A binder for the flagellar secretion chaperone FliS, from Aquificota, faced a problem of mixed chemistry. The largely helical site interleaved acidic and basic side chains with nonpolar ones. Burying nonpolar surface is generally favorable, but stripping water from the charges beside it is costly unless they find new partners.

The FliS sequence was: MTNPYSAYENNYTQIESKEDLLIKTYEEILSLLNIAKFALQENDIKTKAESITKITDAILVLKASLDKESGREIAENLDKLYDFCIEELLKANTLNKEEHIQNVIEVLTPIYEGFKEARKNLNENR

The binder, an antibody Fv, started as: VH: QVQLVQSGAEVKKPGASVKVSCKGSGYTFADVDIHWVRQAPGQRLEWIGEIEADDGYTRYNQKFKGRVTLTVDISASTAYMELSSLRSEDTAVYYCARSLPDLRGIDIWGQGTLVTVSS VL: DVVMTQSPLSLPVTPGEPASISCRSSQSLLIFFFDNYLNWYLQKPGQSPQLLIYGGSNRASGVPDRFSGSGSGTDFTLKISRVEAEDVGVYYCMQDLLIPYTFGQGTKVEIK

The predicted pose of the binder on its target:
């Protein structure tokens, strides 16, 4: 697929540039993941729990925004990856182990970089 | 301590082009986005576009598309804005400014470059 | 384009008194549960803009604590708890959520 943004419904992206909005959303999620990881290292359970809750809610919105008809295999793969991330976030929150946060960072970072590259390619073809 | 130092004032005739330089000081120049913003006399600030210093990815205000080109020379820590087909309405102070991924907002601004377009 | 509307456009103040500037965006600047993509700038006479507030409410480095930002979504306020002579200039709100990034009209604050 040459346009991974087709994995998302237009309702999520009622704003003019869904590519930019999705990129900003990933950047916020990755920032919160790092905050949660450092909060665990500092035994700041309140900040960790608040951060994980926000991340989980955002991923649930991303999951609900998937358009499996238009996105087909990419949307189905993202759905499964988001399910994995939600499961790891639950483990991080209940077990207080930063490895589960790191697992989510490692899943989402390549996806984020792929969306950035795809945005660049779309603007070159426009 | 990041500083952005711009090239000097320019006087141009209609139809000409202008190229404004913006030199950053500091080792981290490749990690920032450089924005260009102008302010015509007595008017509000107007965003022209931005360029990611690391890969040259540009985004432009559609108002200027086709007339503006943003570039970066990472080895010189310098960003450039070229505006072509100048009109009297383009008379303004042109600013470069930076943003960082972890600090939202455009935080450090150059001193501005006055571009005057008159016949 | 996202339209940013400031009120008032002119704000004469007495030193030591509070000041308040309103900014409204034509659409929400908040992505879900994250910070708002709304910034405040001060442009003193003859100077470049300087960042005061980012993300709706976060003071930039070196900005005095008499400046505070509040609001969410479409409605934002900049407050100066006690205006000083050095605070004169034009204040702009700015959104950086959607290109083109856009500024308000400006609010000129001056000592009366």
């Amino acid at each position: 697929m040459t346009n991974p943004y087709s994995a998302y419904e237009n309702n999520y992206t009622q704003i003019e540039s869904k590519e930019d909005l999705l990129i900003k959303t990933y950047e916020e999620i990755l920032s919160l993941l790092n905050i949660a990881k450092f909060a665990l290292q500092e035994n700041d359970i309140k900040t960790k729990a608040e951060s994980i809750t926000k991340i989980t809610d955002a991923i649930l919105v991303l999951k609900a925004s998937l358009d499996k008809e238009s996105g087909r295999e990419i949307a189905e793969n993202l759905d499964k990856l988001y399910d994995f991330c939600i499961e790891e976030l639950l483990k991080a929150n209940t077990l207080n182990k930063e490895e589960h946060i790191q697992n989510v960072i490692e899943v989402l970072t390549p996806i984020y970089e792929g969306f950035k590259e795809a945005r660049k390619n779309l603007n070159e073809n426009r | 301590q990041v500083q952005l130092v711009q090239s000097g004032a320019e006087v141009k005739k209609p139809g000409a082009s202008v190229k404004v330089s913006c030199k950053g000081s500091g080792y981290t120049f490749a990690d920032v986005d450089i924005h260009w913003v102008r302010q015509a006399p007595g008017q509000r600030l107007e965003w022209i576009g931005e360029i990611e210093a690391d890969d040259g990815y540009t985004r432009y205000n559609q108002k200027f598309k086709g007339r503006v080109t943003l570039t970066v020379d990472i080895s010189a820590s310098t960003a450039y804005m070229e505006l072509s087909s100048l009109r009297s309405e383009d008379t303004a102070v042109y600013y470069c400014a930076r943003s960082l991924p972890d600090l939202r907002g455009i935080d450090i601004w150059g001193q501005g470059t006055l571009v005057t377009v008159s016949s | 384009d996202v339209v940013m509307t400031q009120s008032p456009l002119s704000l004469p103040v007495t030193p030591g008194e509070p000041a308040s500037i309103s900014c409204r965006s034509s659409q929400s600047l908040l992505i879900f549960f994250f910070d708002n993509y709304l910034n405040w700038y001060l442009q003193k006479p003859g100077q470049s803009p300087q960042l005061l507030i980012y993300g709706g409410s976060n003071r930039a480095s070196g900005v005095p604590d008499r400046f505070s930002g509040s609001g969410s979504g479409t409605d934002f306020t900049l407050k100066i708890s006690r205006v000083e002579a050095e605070d004169v200039g034009v204040y702009y709100c700015m959104q950086d959520l959607l290109i083109p990034y856009t500024f308000g009209q400006g609010t000129k604050v001056e000592i009366k």

HC and LC mark residues of the antibody's heavy and light chains, numbered sequentially along each, and residues without a chain label belong to FliS. Every structure and every effect on binding described here was computed, not measured. Each design was made from the best one so far, called the parent.

Consider first LC I31Y, in CDR-L1. Relative to the starting antibody, predicted affinity was raised. The isoleucine had rested against L21 and K24 of FliS. Tyrosine kept those contacts, reached E28, and formed hydrogen bonds with T25 and the backbone of L21. A ring tipped with a hydroxyl plausibly suited a patch that was part greasy and part polar, although contacts also shifted farther away, where HC Y57 gained a hydrogen bond to D20. This design became the parent.

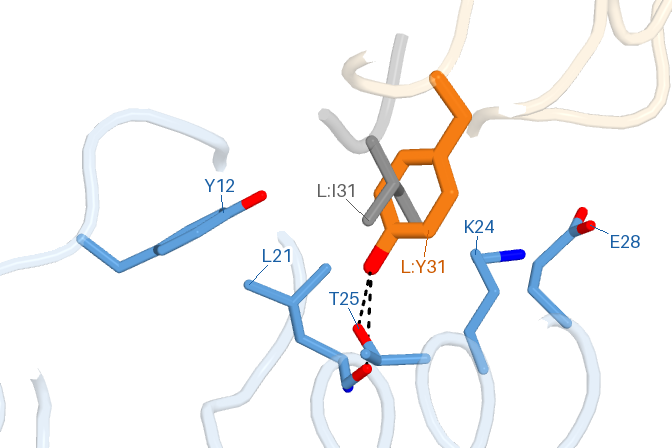
LC I31Y is shown with the old side chain in gray, the new one in orange, and FliS residues Y12, L21, K24, T25 and E28 in blue. Only one of the repeated predictions is pictured each time, with dashes for its possible hydrogen bonds; a bond that most other predictions lack is treated as absent in the text.

Under the combined swaps HC D33N, HC D102G, LC L30K and LC N36D, computed affinity moved upward. Only HC 102, in CDR-H3, touched the target: the aspartate had grazed S31, whereas the glycine made a backbone hydrogen bond to it. Glycine allows backbone angles that other residues resist, which may have helped the loop settle against the helix. Meanwhile LC F32 gained contact with T25, A58 and V61, and LC Y31 drew away from K24 and E28. This design alone could not assign the credit, and all four swaps were carried forward.

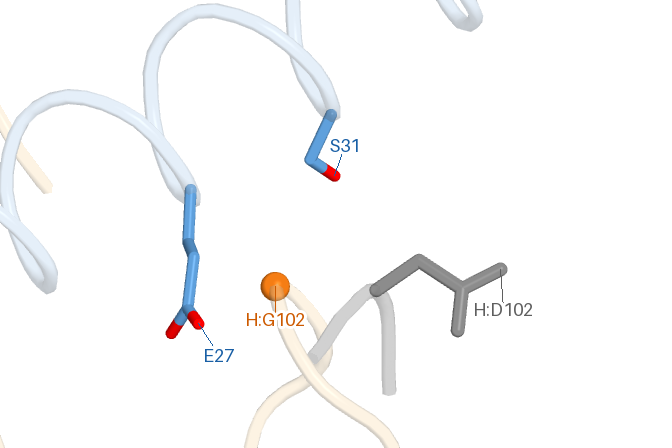
HC D102G is shown beside FliS residues E27 and S31.

As a variant of the new parent, LC F32Y was predicted to be an about equally effective binder. Phenylalanine had lain against T25, A58 and V61, and tyrosine retained T25 and V61. The added hydroxyl found no steady hydrogen-bond partner, so it apparently had little to offer here. The parent was kept.

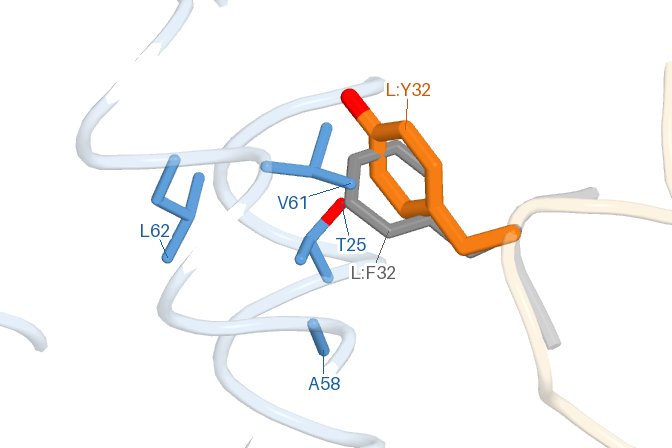
LC F32Y is shown with FliS residues T25, A58, V61 and L62.

HC Y57S, in CDR-H2, left the antibody binding less tightly in the prediction. The tyrosine had hydrogen-bonded to D20 while leaning on R119 and N123, but serine touched only K120. Both side chains carry a hydroxyl, so the likely difference lay in the ring, which supplies reach and a broad face for long polar side chains to lie on. Some light-chain contacts with L32 and E16 also disappeared. The swap was dropped.

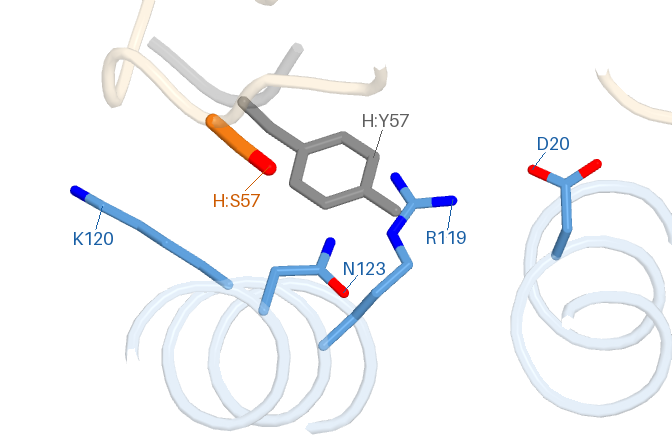
HC Y57S is shown among FliS residues D20, R119, K120 and N123.

Consider next HC G102D, which restored the original aspartate. Relative to the parent, modelled affinity was lowered. Yet the aspartate kept the backbone hydrogen bond to S31, pressed against that residue, and added a hydrogen bond to N34, so its contacts did not explain the loss. The cost of desolvating a carboxylate, or of constraining the loop, may have outweighed them. This isolated reversal suggested that glycine had contributed to the earlier four-swap gain, and glycine stayed.

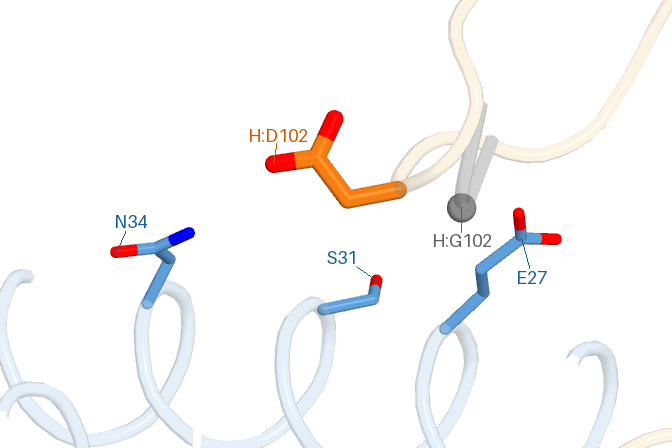
HC G102D is shown with FliS residues E27, S31 and N34.

Under LC Q27V, predicted affinity did not move appreciably. Neither glutamine nor valine made lasting contact with FliS from this CDR-L1 position, so trading a polar side chain for a nonpolar one presumably mattered little. New contacts elsewhere, of HC P101 with E27 and LC L98 with I15, brought no evident benefit. The parent stood.

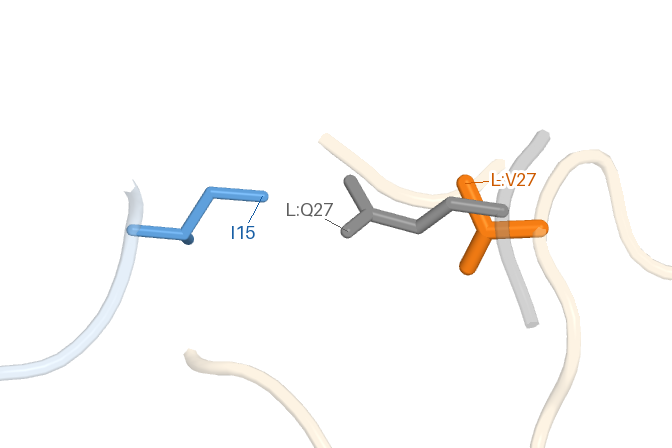
LC Q27V is shown with FliS residue I15.

As a variant of the parent, LC I99V was computed to bind about equally well. This CDR-L3 residue hydrogen-bonded to E16 through the backbone before and after the swap, and valine also nestled against E16. Both side chains are nonpolar and branched near the backbone, which probably made them interchangeable here. Isoleucine was retained.

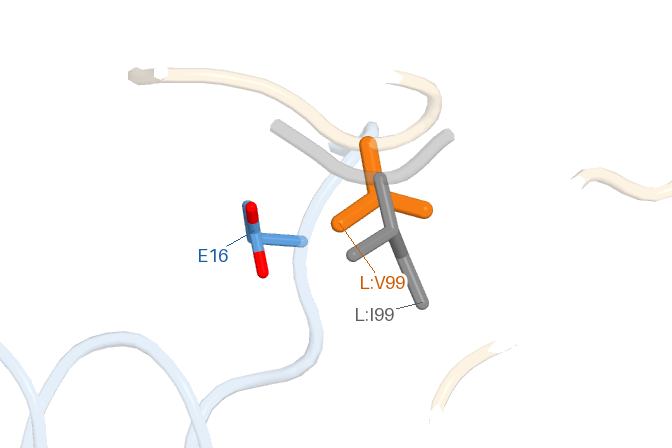
LC I99V is shown next to FliS residue E16.

Together, HC S99T, HC P101K, LC Y31I and LC Y101F were predicted to leave the antibody binding less tightly. HC P101 had only brushed E27 and Y112, and the lysine replacing it brought a positive charge near K116. Isoleucine at LC 31 still touched L21 but lost the tyrosine's hydrogen bonds. LC 101 gave up a faint contact with K24, while HC 99 made no steady contact in either form. Charge repulsion and the removal of LC Y31 were both reasonable suspects, but their effects could not be separated. None of these swaps was kept.

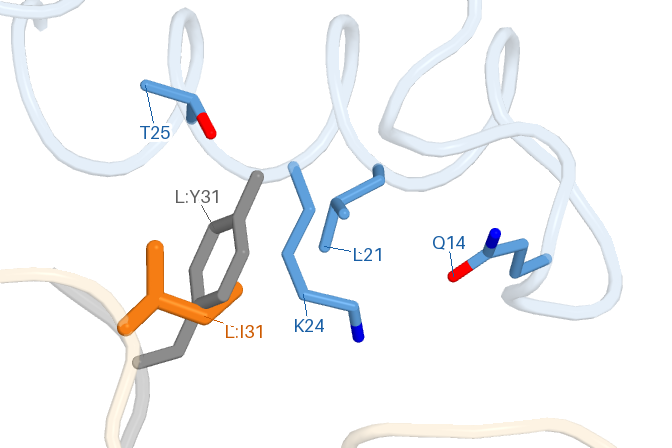
LC Y31I is shown with FliS residues Q14, L21, K24 and T25.

Consider HC R59H, in CDR-H2. Against the parent, expected affinity was neither clearly raised nor lowered. Arginine had scarcely reached D20 in the parent's model, whereas histidine sat against it and formed a hydrogen bond. At the same time, HC Y57 lost its own hydrogen bond to D20. One donor seemed simply to have replaced another, a reason to check the neighbors before valuing a new bond. Arginine remained.

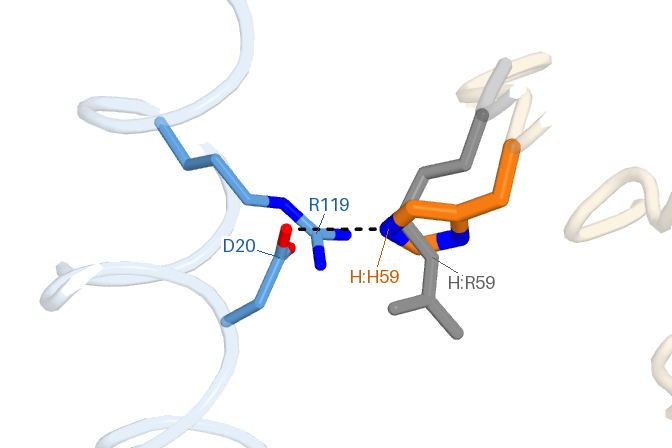
HC R59H is shown with FliS residues D20 and R119.

Under LC Q27L, computed affinity stayed about where it was. Leucine just skimmed I15, where glutamine had made no steady contact, and LC L98 also came to touch I15. Taken with the valine result, this suggested a position too peripheral for a nonpolar side chain to bury much surface. The parent was unchanged.

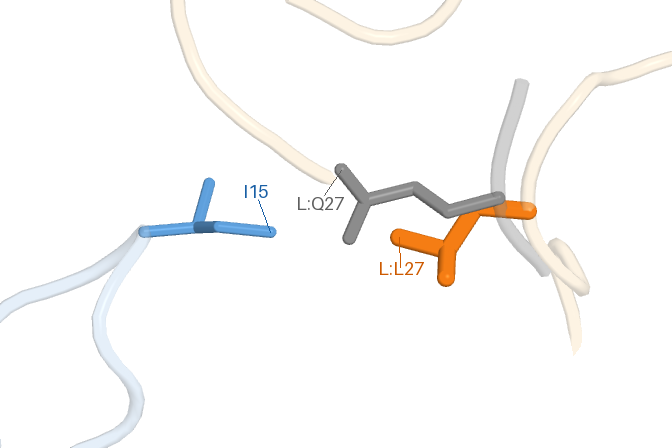
LC Q27L is shown near FliS residue I15.

As a variant of the parent, LC F32G was a stronger predicted binder. The ring's contacts with T25, A58 and V61 vanished, and glycine made none in their place. LC Y31 also lost its hydrogen bonds, as did HC Y57 with D20, while HC P101 gained contact with E27. These changes did not account for the improvement. Perhaps glycine relieved strain in CDR-L1 that either aromatic residue had imposed. The result also cautioned against crediting the benefit of LC Y31 solely to hydrogen bonding. This design became the parent.

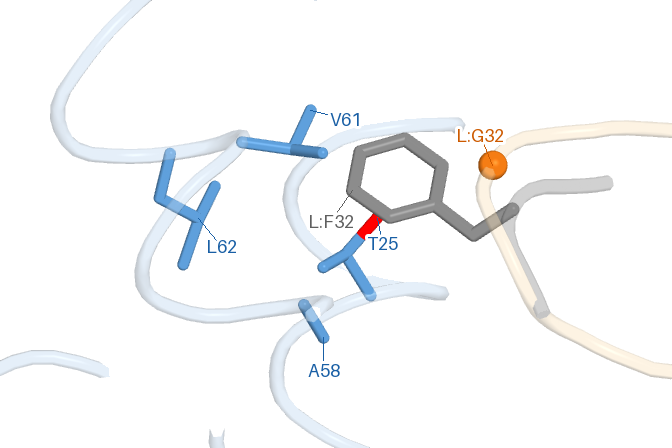
LC F32G is shown with FliS residues T25, A58, V61 and L62.

HC R104F, in CDR-H3, left the modelled antibody holding FliS less tightly. Arginine had formed a salt bridge with E28, and phenylalanine lay against S31 instead. An uncharged ring cannot compensate a carboxylate at an interface, so the lost charge pairing was the likely cause. LC Y31 recovered its hydrogen bonds to L21 and T25, but that did not rescue the design, and it was set aside.

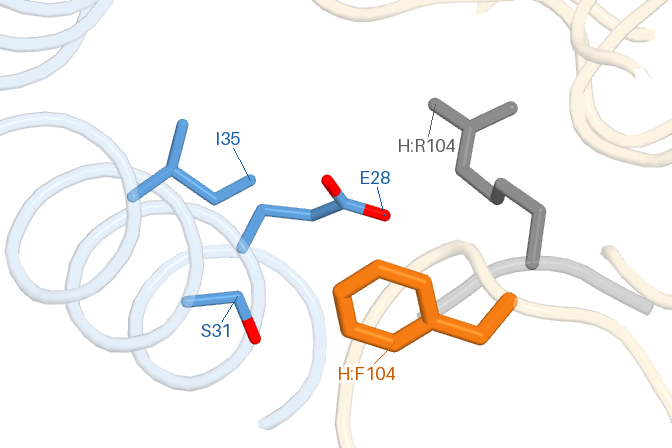
HC R104F is shown with FliS residues E28, S31 and I35.

Consider HC P101Y, in the same loop. Relative to the parent, predicted affinity was lowered sharply. Proline had rested on E27, whereas tyrosine reached L30 and Y112 of FliS. Elsewhere, LC Y101 lost its hydrogen bond to K24 and HC Y57 left K120, although other polar contacts formed. The contacts alone did not explain so large a loss. Proline is compact and restricts the backbone, so a bulky replacement may have disturbed the loop's shape and the seating of both chains. Proline was kept.

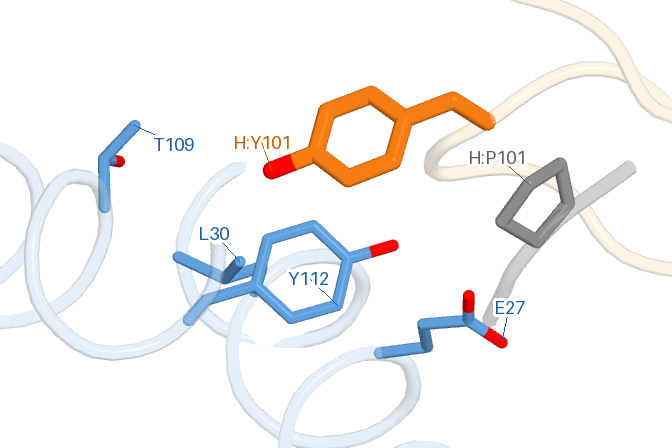
HC P101Y is shown with FliS residues E27, L30, T109 and Y112.

Under HC D55E, HC R59N, HC P101H and LC I99R together, computed affinity moved far downward. Glutamate at HC 55 preserved the backbone hydrogen bond to K120 and added contact with K116. Asparagine at HC 59 forfeited the salt bridge that arginine made with D20 in this parent, and histidine at HC 101 left E27 and only grazed K116. At LC 99, where isoleucine had hardly touched D20, arginine formed salt bridges with E16 and D20. Attractive new charge pairs thus did not guarantee a better design. Losing the proline fitted the earlier results, but no single swap could be blamed, and all were discarded.

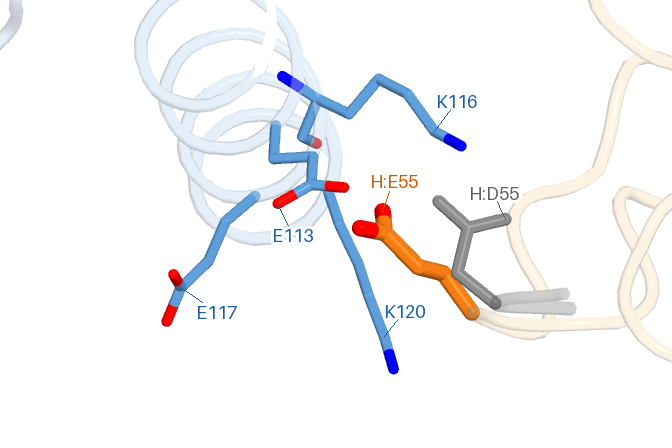
HC D55E is shown with FliS residues E113, K116, E117 and K120.

The best design overall was the one produced by LC F32G, which also carried HC D33N, HC D102G, LC L30K, LC I31Y and LC N36D. It was predicted to bind far better than the starting antibody, and its interface was modelled with confidence.

Its sequence was: VH: QVQLVQSGAEVKKPGASVKVSCKGSGYTFADVNIHWVRQAPGQRLEWIGEIEADDGYTRYNQKFKGRVTLTVDISASTAYMELSSLRSEDTAVYYCARSLPGLRGIDIWGQGTLVTVSS VL: DVVMTQSPLSLPVTPGEPASISCRSSQSLKYGFFDDYLNWYLQKPGQSPQLLIYGGSNRASGVPDRFSGSGSGTDFTLKISRVEAEDVGVYYCMQDLLIPYTFGQGTKVEIK

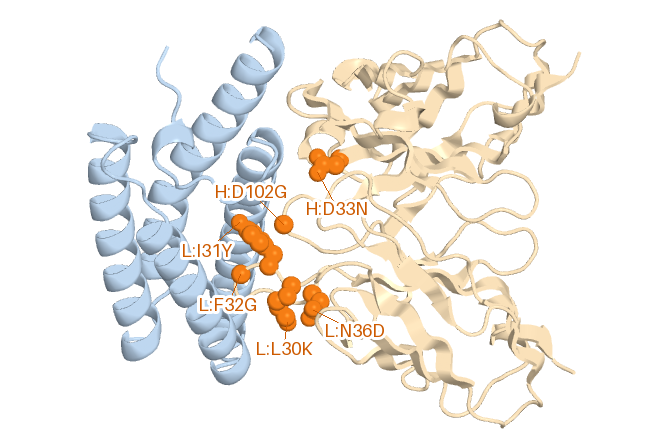
The whole final complex is shown with FliS in pale blue, the antibody in pale orange, and the side chains that differ from the start as orange spheres.

Against this site, the predictions favored a positive charge at HC 104 to meet E28, a tyrosine at HC 57 to lie along R119, K120 and N123, and tyrosine over isoleucine at LC 31, beside L21. They also favored compact residues that shape loops: proline at HC 101, and glycine at HC 102 and LC 32. Other positions carried the modelled interface but were never varied. The aromatic LC F33 and LC F34 covered the patch around L32, A58 and V61, the acidic HC E52 and HC D54 met the basic patch of K116 and R119, and LC Y37 and LC D96 engaged K24. The single swaps tried at LC 27, LC 99 and HC 59 made little difference.

The predictions argued against shrinking HC Y57 to serine, trading the charge of HC R104 for a ring, putting bulk at HC 101, or returning aspartate to HC 102. They did not reward extra contacts for their own sake, and seemed to favor a few well-matched aromatic and charged side chains on loops able to present them comfortably.